# An antibody Fv against an Lrp/AsnC ligand binding domain

The target was the Lrp/AsnC ligand binding domain-containing protein from Thiothrix sp.

Target sequence: MNCVFVQLRCKPGTTYAVADEIYERDIVSELYSTSGEFDLLLKIYIPHDEDIGKFLNERILDIPNIKRSLTTLTFKAF

Starting Fv, with heavy (HC) and light (LC) chains each numbered sequentially: VH: EVQLVESGGGLVQPGGSLRLSCAASGFTFSDYNMSWVRQAPGKGLEWVSVINRVGGTSYADSVKGRFTISRHNSKNTLYLQMNSLRAEDTAVYYCARGGVRFDVWGQGTTVTVSS VL: DIVMTQSPSFLSASVGDRVTITCRASQGLMRFELAWYQQKPGKAPKLLIYAGFLLDSGVPSRFSGSGSGTEFTLTISSLQPEDFATYYCQQRRFFSRTTFGQGTKLEIK

Here is the predicted structure of the unmutated complex.
Amino acid sequence: MNCVFVQLRCKPGTTYAVADEIYERDIVSELYSTSGEFDLLLKIYIPHDEDIGKFLNERILDIPNIKRSLTTLTFKAF
Amino acid sequence: EVQLVESGGGLVQPGGSLRLSCAASGFTFSDYNMSWVRQAPGKGLEWVSVINRVGGTSYADSVKGRFTISRHNSKNTLYLQMNSLRAEDTAVYYCARGGVRFDVWGQGTTVTVSS
Amino acid sequence: DIVMTQSPSFLSASVGDRVTITCRASQGLMRFELAWYQQKPGKAPKLLIYAGFLLDSGVPSRFSGSGSGTEFTLTISSLQPEDFATYYCQQRRFFSRTTFGQGTKLEIK
Repeated sequence: MNCVFVQLRCKPGTTYAVADEIYERDIVSELYSTSGEFDLLLKIYIPHDEDIGKFLNERILDIPNIKRSLTTLTFKAF
Repeated sequence: EVQLVESGGGLVQPGGSLRLSCAASGFTFSDYNMSWVRQAPGKGLEWVSVINRVGGTSYADSVKGRFTISRHNSKNTLYLQMNSLRAEDTAVYYCARGGVRFDVWGQGTTVTVSS
Repeated sequence: DIVMTQSPSFLSASVGDRVTITCRASQGLMRFELAWYQQKPGKAPKLLIYAGFLLDSGVPSRFSGSGSGTEFTLTISSLQPEDFATYYCQQRRFFSRTTFGQGTKLEIK
């Protein structure tokens, strides 16, 4: 499994509705609200045999009211 | 316009089997997790099972090993195979859209397990 | 499993009353992990509130949800004739099987 972090910026007033849809889709291991440039932080495990970009586009980034996303790939947990 | 219609309920003896169906319309069925929720006569709601968009399943302890949830996305149909039925399985069975937020419900189908 | 216990089990009230229904969880929950459903006799449940406070489409603003930790409330600010029903809370904690409270039946006085 590849560990990937995704940060989302949501349209104003929609963060909880976006979070609820992510929660319903059952694809993240952890979901946080955050301050700063982004509103949500997602921790996602993606199977090694999946294309990461395709996985995210099909299962998360089609959610309504996402304005921006930032994906951080990880190499090693300490 | 969004609709869920359950069928397949009926009277069955203890130890028997029954297969419930739920026909979905008015939305893209393959995009949603789907659940069964039941309600025994005069009682509250009990979640039974969920099947996610990719076929992963989970069950309440009370039905695990006896019930099997499945879906046929091209037919827009959710199923619940119920085996080894017990009197305590007597309930109205609702098809619900969602895994943890049930925003669309069917009318329910009644299962009665009695001799 | 997380046990959800509602109080009261029955509530008698008049049109126009402010009504509060309480749901207690056997362990701490975030408000986001709570939903509320309404069920009228002979009908399927209807989602009222999800994520603890968000109203489902078409739900009147007299309904509201609040609470944190182990205690959560559904409030109807001015009871209407169509609000007589049974109300269920639901916990939907991540990595937990979802469970419902036993219900609160709201009757006309």

All structures and binding effects here were predicted by computation, and none was measured.

## The heavy chain loops and the surface around target Y23

When HC G56R was introduced, predicted binding held about steady. Neither the glycine nor the arginine at this CDR-H2 position kept a lasting contact with the target, so the added charge apparently had no partner. Elsewhere, LC L54 gained contact with target A17. The substitution was not kept.

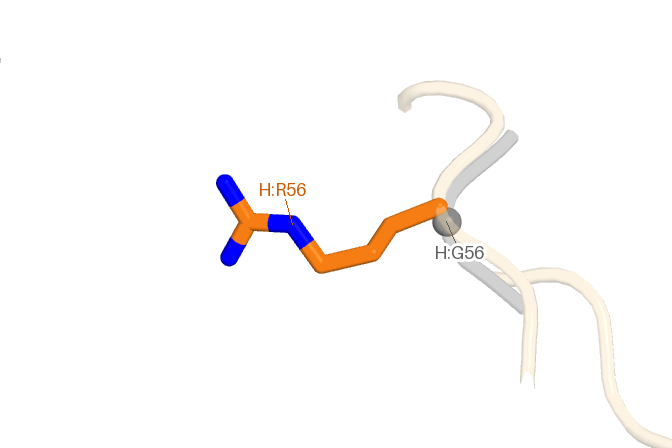
HC G56R, with the old residue in gray and the new in orange; target residues, blue in the close-ups, are too distant to be drawn here. Dashes in these pictures mark polar contacts in a single prediction; a bond that most other predictions lack is treated as absent in the text.

With HC V54D + HC V100S + LC F32V, the binder was predicted to bind more tightly. In CDR-H3, the valine had rested against target Y23 and E24. Serine gave up that packing, kept the backbone hydrogen bond to E24 and added another, as suits a hydroxyl beside an acidic residue. In CDR-L1, the smaller LC V32 covered target A19, D20 and Y23 just as the phenylalanine had, while its neighbor LC E33 now lay against Y23 and hydrogen-bonded to it. HC D54, in CDR-H2, made no steady contact.

Better polar pairing may have outweighed two backbone hydrogen bonds lost elsewhere, though no single substitution could be credited. This variant became the best design so far.

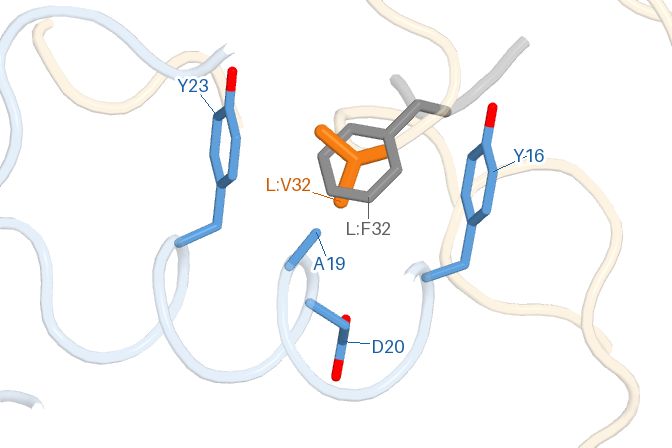
LC F32V with target Y16, A19, D20 and Y23.

Predicted affinity after HC G99A + LC E33L + LC F94L was essentially unchanged. The alanine preserved the glycine's backbone hydrogen bond to target E24. LC L33 still leaned on target Y23 but could not hydrogen-bond to it. In CDR-L3, LC L94 reached target Y23 and V28, where the phenylalanine had no steady contact in the best design so far. Gains and losses may have offset each other, and the set was not carried forward.

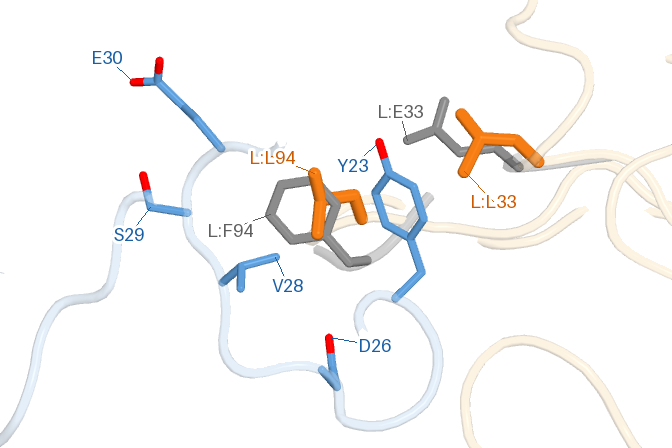
LC F94L and LC E33L with target Y23, D26, V28, S29 and E30.

Introducing HC G98D + LC Y50K + LC F94Y gave far looser predicted binding. No reliable bound arrangement emerged, so there were no new contacts to interpret. HC G98, in CDR-H3, had grazed target E24, and the framework residue LC Y50 had lain against target D20. An aspartate so near E24 could have been both crowded and repelled, but its effect could not be separated from the others.

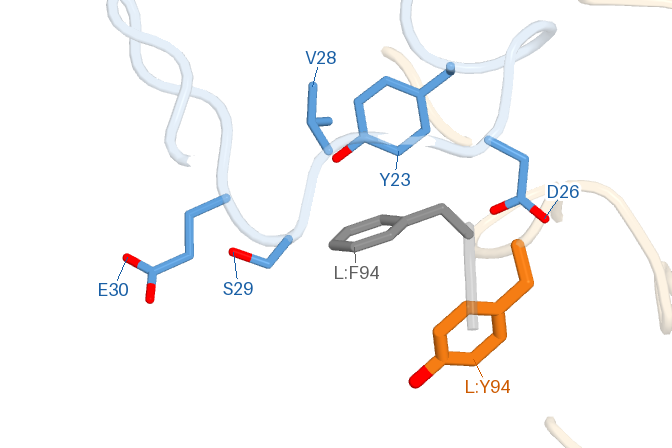
LC F94Y, laid onto the earlier design's pose, with target Y23, D26, V28, S29 and E30.

## CDR-L3 and target V28 to E30

With LC F95K, the Fv was expected to hold the target more tightly. The phenylalanine had made no lasting contact, and the lysine only brushed target V28 and S29, so the local contacts explained little. Farther away, hydrogen bonds formed from HC N52 to target D26 and from the HC R101 backbone to target E24, while HC N33 and HC R53 each lost one. The benefit may have come from a small shift in how the Fv sat. The lysine was carried forward.

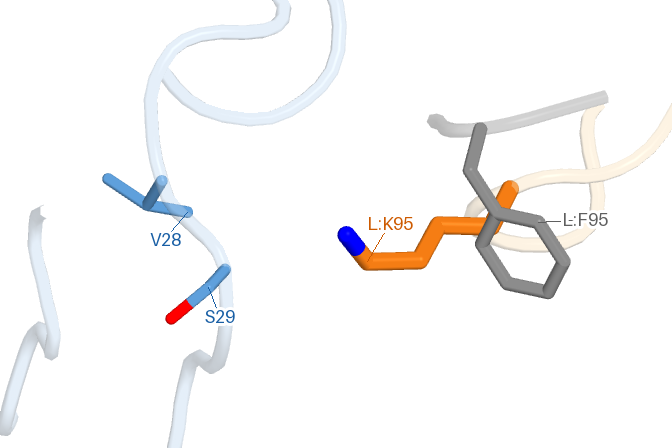
LC F95K with target V28 and S29.

Computed affinity after LC F94L improved. In the design carrying LC K95, the phenylalanine had spread across target Y23, V28, S29 and E30, and leucine retained all but S29. HC R53 regained a hydrogen bond to the backbone of target E58, while LC R92 settled against target D20 and lost a salt bridge to E24. A compact, branched side chain probably fitted this partly hydrophobic patch better than a rigid ring. Earlier part of a neutral set, the substitution now joined the best design so far.

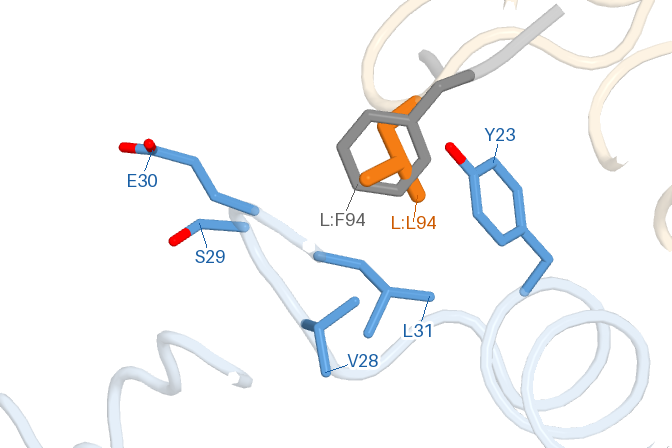
LC F94L with target Y23, V28, S29, E30 and L31.

## Target D26 and the helix facing CDR-L2

When HC G56R + LC M30E + LC L54S was introduced, the prediction was tighter binding. This time HC R56 formed a salt bridge with target D26 and a hydrogen bond to its backbone, and LC R92 recovered its bridge to target E24. The light chain substitutions shed contacts: LC M30 had skimmed target Y23, LC L54 had covered target Y16 and A17, and neither replacement engaged the target.

The pairing with D26 was a plausible source of the gain, although it was not isolated. Since the same arginine had found no partner in the starting design, its reach seemed to depend on the surrounding substitutions. All three changes were kept.

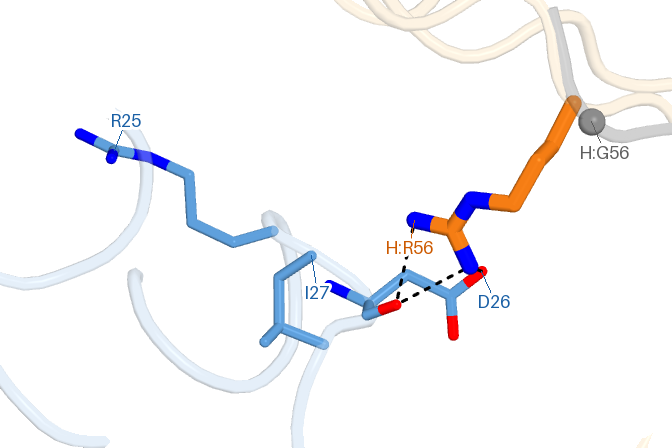
HC G56R with target R25, D26 and I27.

With LC A51L, the modelled binder held the target less tightly. The CDR-L2 alanine had sat against target D20, and leucine extended that contact to Y16. The heavy chain, however, lost hydrogen bonds to target D26 and E58, along with the salt bridge from HC R101 to target E21. Extra bulk against the helix may have nudged the Fv away from these polar partners, and the alanine stayed.

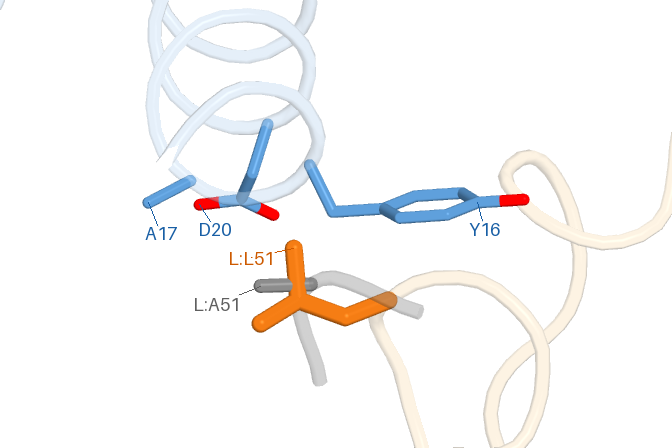
LC A51L with target Y16, A17 and D20.

## CDR-H3 and the acidic face of the helix

Expected affinity after HC S100R was reduced. Arginine kept the backbone hydrogen bond to target E24 but exchanged the serine's additional bond for a salt bridge with target D26. At the same time, HC R56 lost its own bridge to D26 and HC N52 lost its hydrogen bond there. The new arginine seemed to compete for a carboxylate that was already well served, and serine was retained.

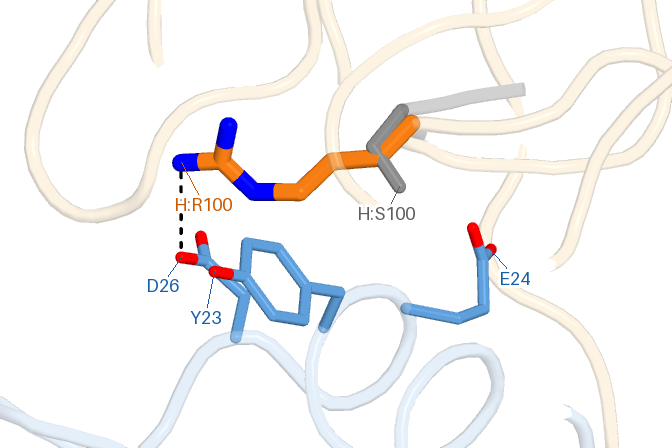
HC S100R with target Y23, E24 and D26.

Introducing HC G98L + HC R101S + LC G52S led to much looser computed binding, and the Fv could not be placed with confidence. HC R101 had bridged to target D20 and E21, which a short, neutral serine could not do. The two glycines had lightly touched target E24 and Y16, respectively, where side chains might have lacked room. Lost charge and crowding were both possible causes, and the variant was dropped.

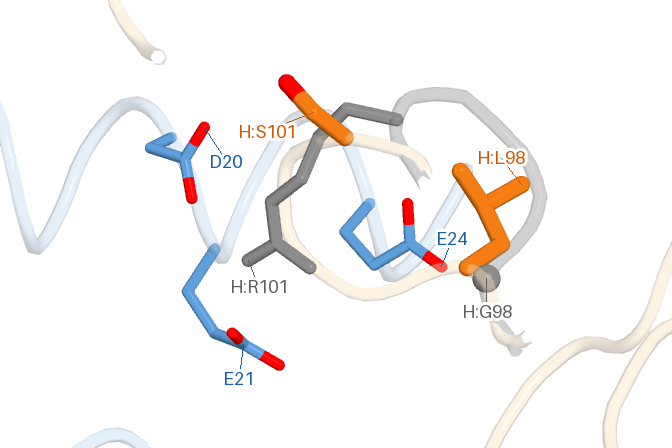
HC R101S and HC G98L, laid onto the earlier design's pose, with target D20, E21 and E24.

With HC R56Y + LC A51I + LC R92N, the binder was predicted to bind far less tightly, again without a dependable pose. LC R92 had formed salt bridges with target D20 and E24, hydrogen-bonded to the D20 backbone and lain along Y23. HC R56 had paired with target D26. Removing two positive charges from this acidic site probably hurt, as might the added bulk at LC position 51. None of the three was kept.

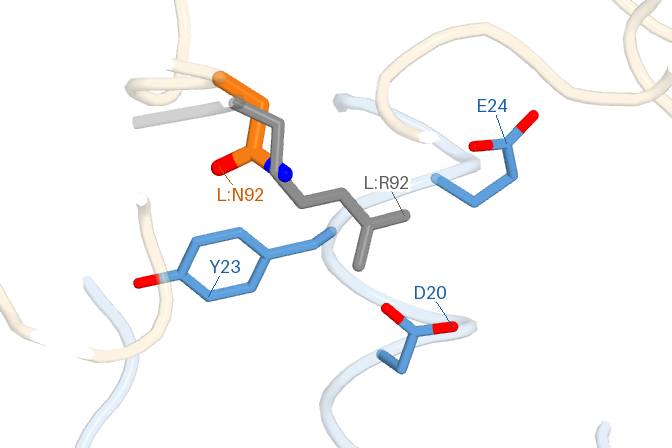
LC R92N with target D20, Y23 and E24.

Predicted affinity after HC R101S alone was greatly reduced. The arginine had bridged to target D20 and E21 while resting on E24, whereas serine scarcely reached D20 and E24. The HC N52 hydrogen bond to target D26 and the LC R92 bridge to E24 also disappeared. This variant isolated the importance of the arginine, most likely its combination of length and positive charge, and HC R101 remained.

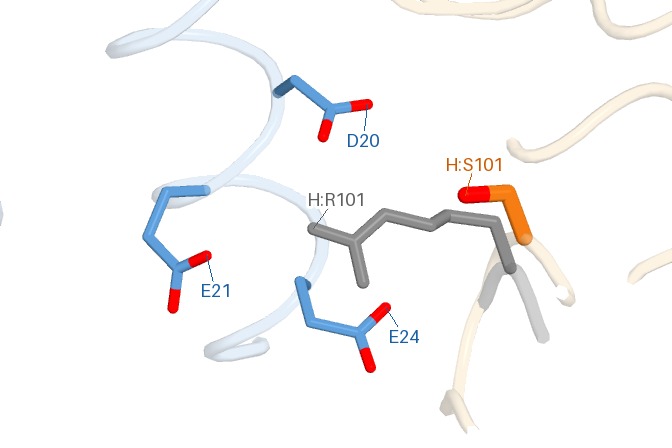
HC R101S with target D20, E21 and E24.

## The light chain around target Y16, D20 and Y23

When HC G99N + LC G52K + LC R93D was introduced, modelled binding became far looser. The asparagine preserved the backbone hydrogen bond to target E24, and the light chain substitutions removed only glancing contacts with target Y16 and Y23. Elsewhere, LC R31 came away from target Y16, LC V32 from A19 and HC R53 from E58, although LC R92 gained a bridge to D26. These scattered changes did not clearly account for so large a decline. The set was discarded.

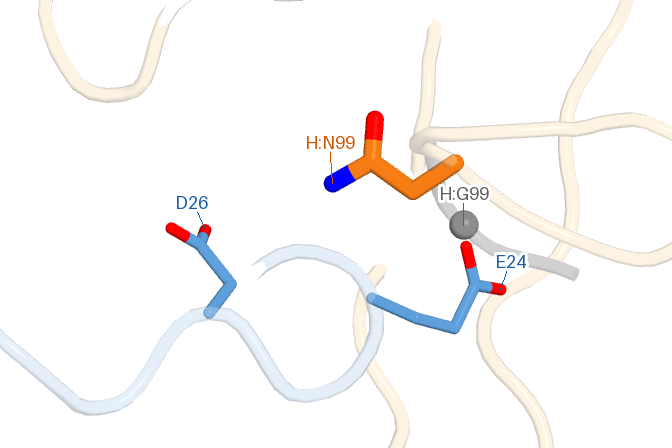
HC G99N with target E24 and D26.

With LC V32I, the Fv was expected to bind about as tightly as before. Isoleucine kept the valine's contacts with target A19, D20 and Y23 and added Y16. HC R101 gained a salt bridge to target E24 as LC R92 lost one, and HC N52 lost its bond to target D26. The site seemed to tolerate an extra carbon without rewarding it, so valine stayed.

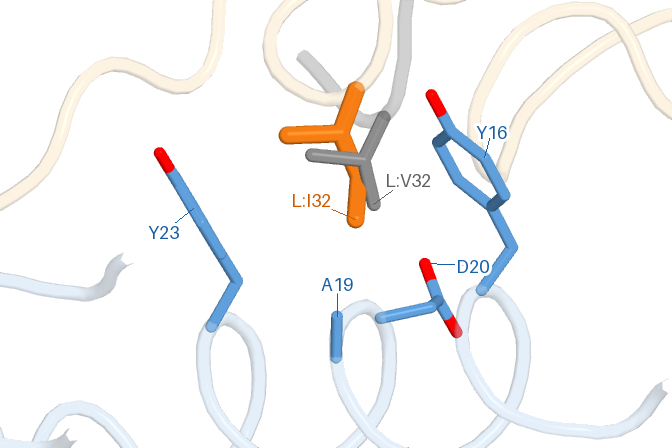
LC V32I with target Y16, A19, D20 and Y23.

Computed affinity after HC G98S + LC A51I + LC G52H fell sharply, and no trustworthy complex was obtained. Each substitution enlarged a small residue close to the helix, near target E24, D20 and Y16, respectively. Crowding would agree with the result for LC A51L, but the blame could not be assigned to one position. The variant was set aside.

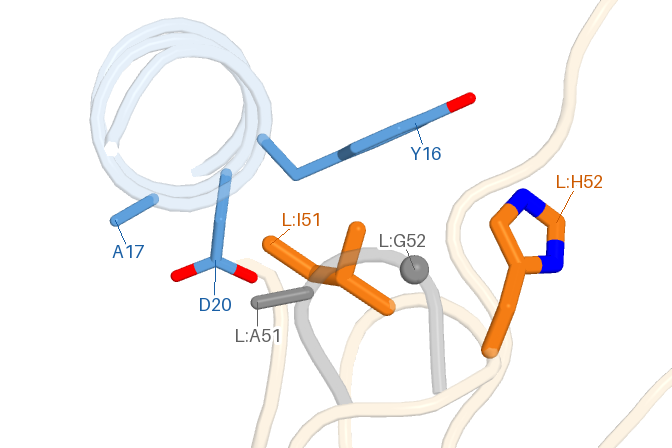
LC A51I and LC G52H, laid onto the earlier design's pose, with target Y16, A17 and D20.

Introducing HC R56L + LC E33D + LC Y50E gave much looser predicted binding and left the pose uncertain. Leucine could not replace the arginine's salt bridge to target D26, aspartate shortened the side chain that had bonded to target Y23, and glutamate put a negative charge where tyrosine had met target D20. A poorer charge match was a reasonable inference, and the set was not kept.

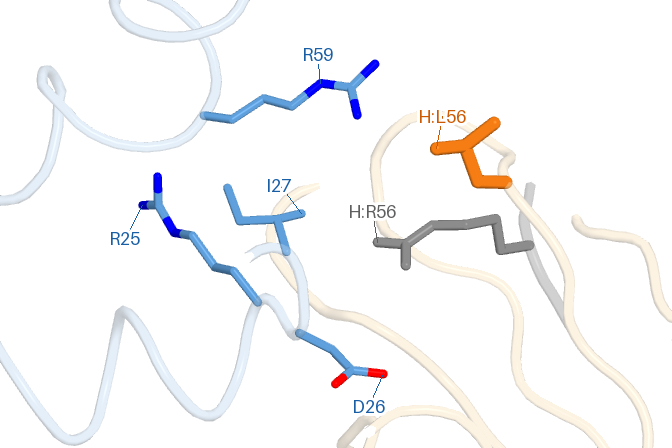
HC R56L with target R25, D26, I27 and R59.

## The whole interface

The best design overall carried HC V54D + HC G56R + HC V100S + LC M30E + LC F32V + LC L54S + LC F94L + LC F95K. Its predicted binding was far better than that of the starting Fv, and its interface was modelled with confidence.

Final sequence: VH: EVQLVESGGGLVQPGGSLRLSCAASGFTFSDYNMSWVRQAPGKGLEWVSVINRDGRTSYADSVKGRFTISRHNSKNTLYLQMNSLRAEDTAVYYCARGGSRFDVWGQGTTVTVSS VL: DIVMTQSPSFLSASVGDRVTITCRASQGLERVELAWYQQKPGKAPKLLIYAGFSLDSGVPSRFSGSGSGTEFTLTISSLQPEDFATYYCQQRRLKSRTTFGQGTKLEIK

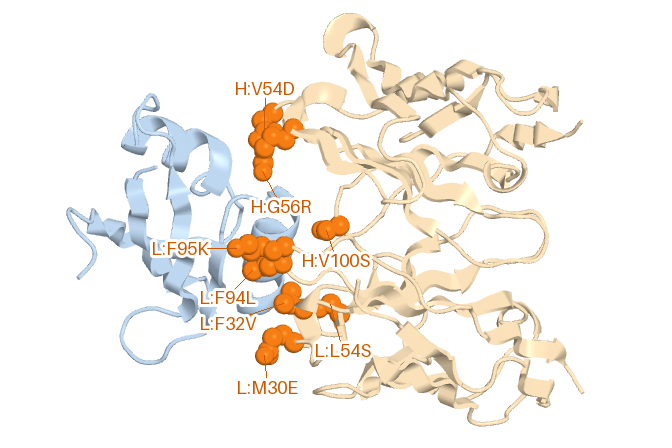
The final complex, with the target in pale blue, the binder in pale orange and the side chains that differ from the start as orange spheres.

The predictions favored long, positive side chains distributed across the target's acidic residues: HC R101 at D20 and E21, LC R92 at D20 and E24, and HC R56 at D26. The evidence was firmest for HC R101, the only one removed on its own. Small polar residues complemented them, with HC S100 bonding to target E24 and HC N52 to D26. The target was not uniformly acidic, and in the final model HC D54 paired with its R59.

Around target Y23, the predictions favored moderately sized aliphatic side chains, with valine or isoleucine at LC 32 and leucine at LC 94. At the edge of that patch, lysine was preferred to phenylalanine at LC 95.

The changes to avoid, by these predictions, were removing the bridging arginines, adding a competing one at HC 100 and enlarging LC A51. Replacing HC G98, LC Y50 or LC G52 also looked unfavorable, though each was changed only alongside other substitutions. The favored binder paired the target's carboxylates without competing for them and stayed small where it passed closest to the helix.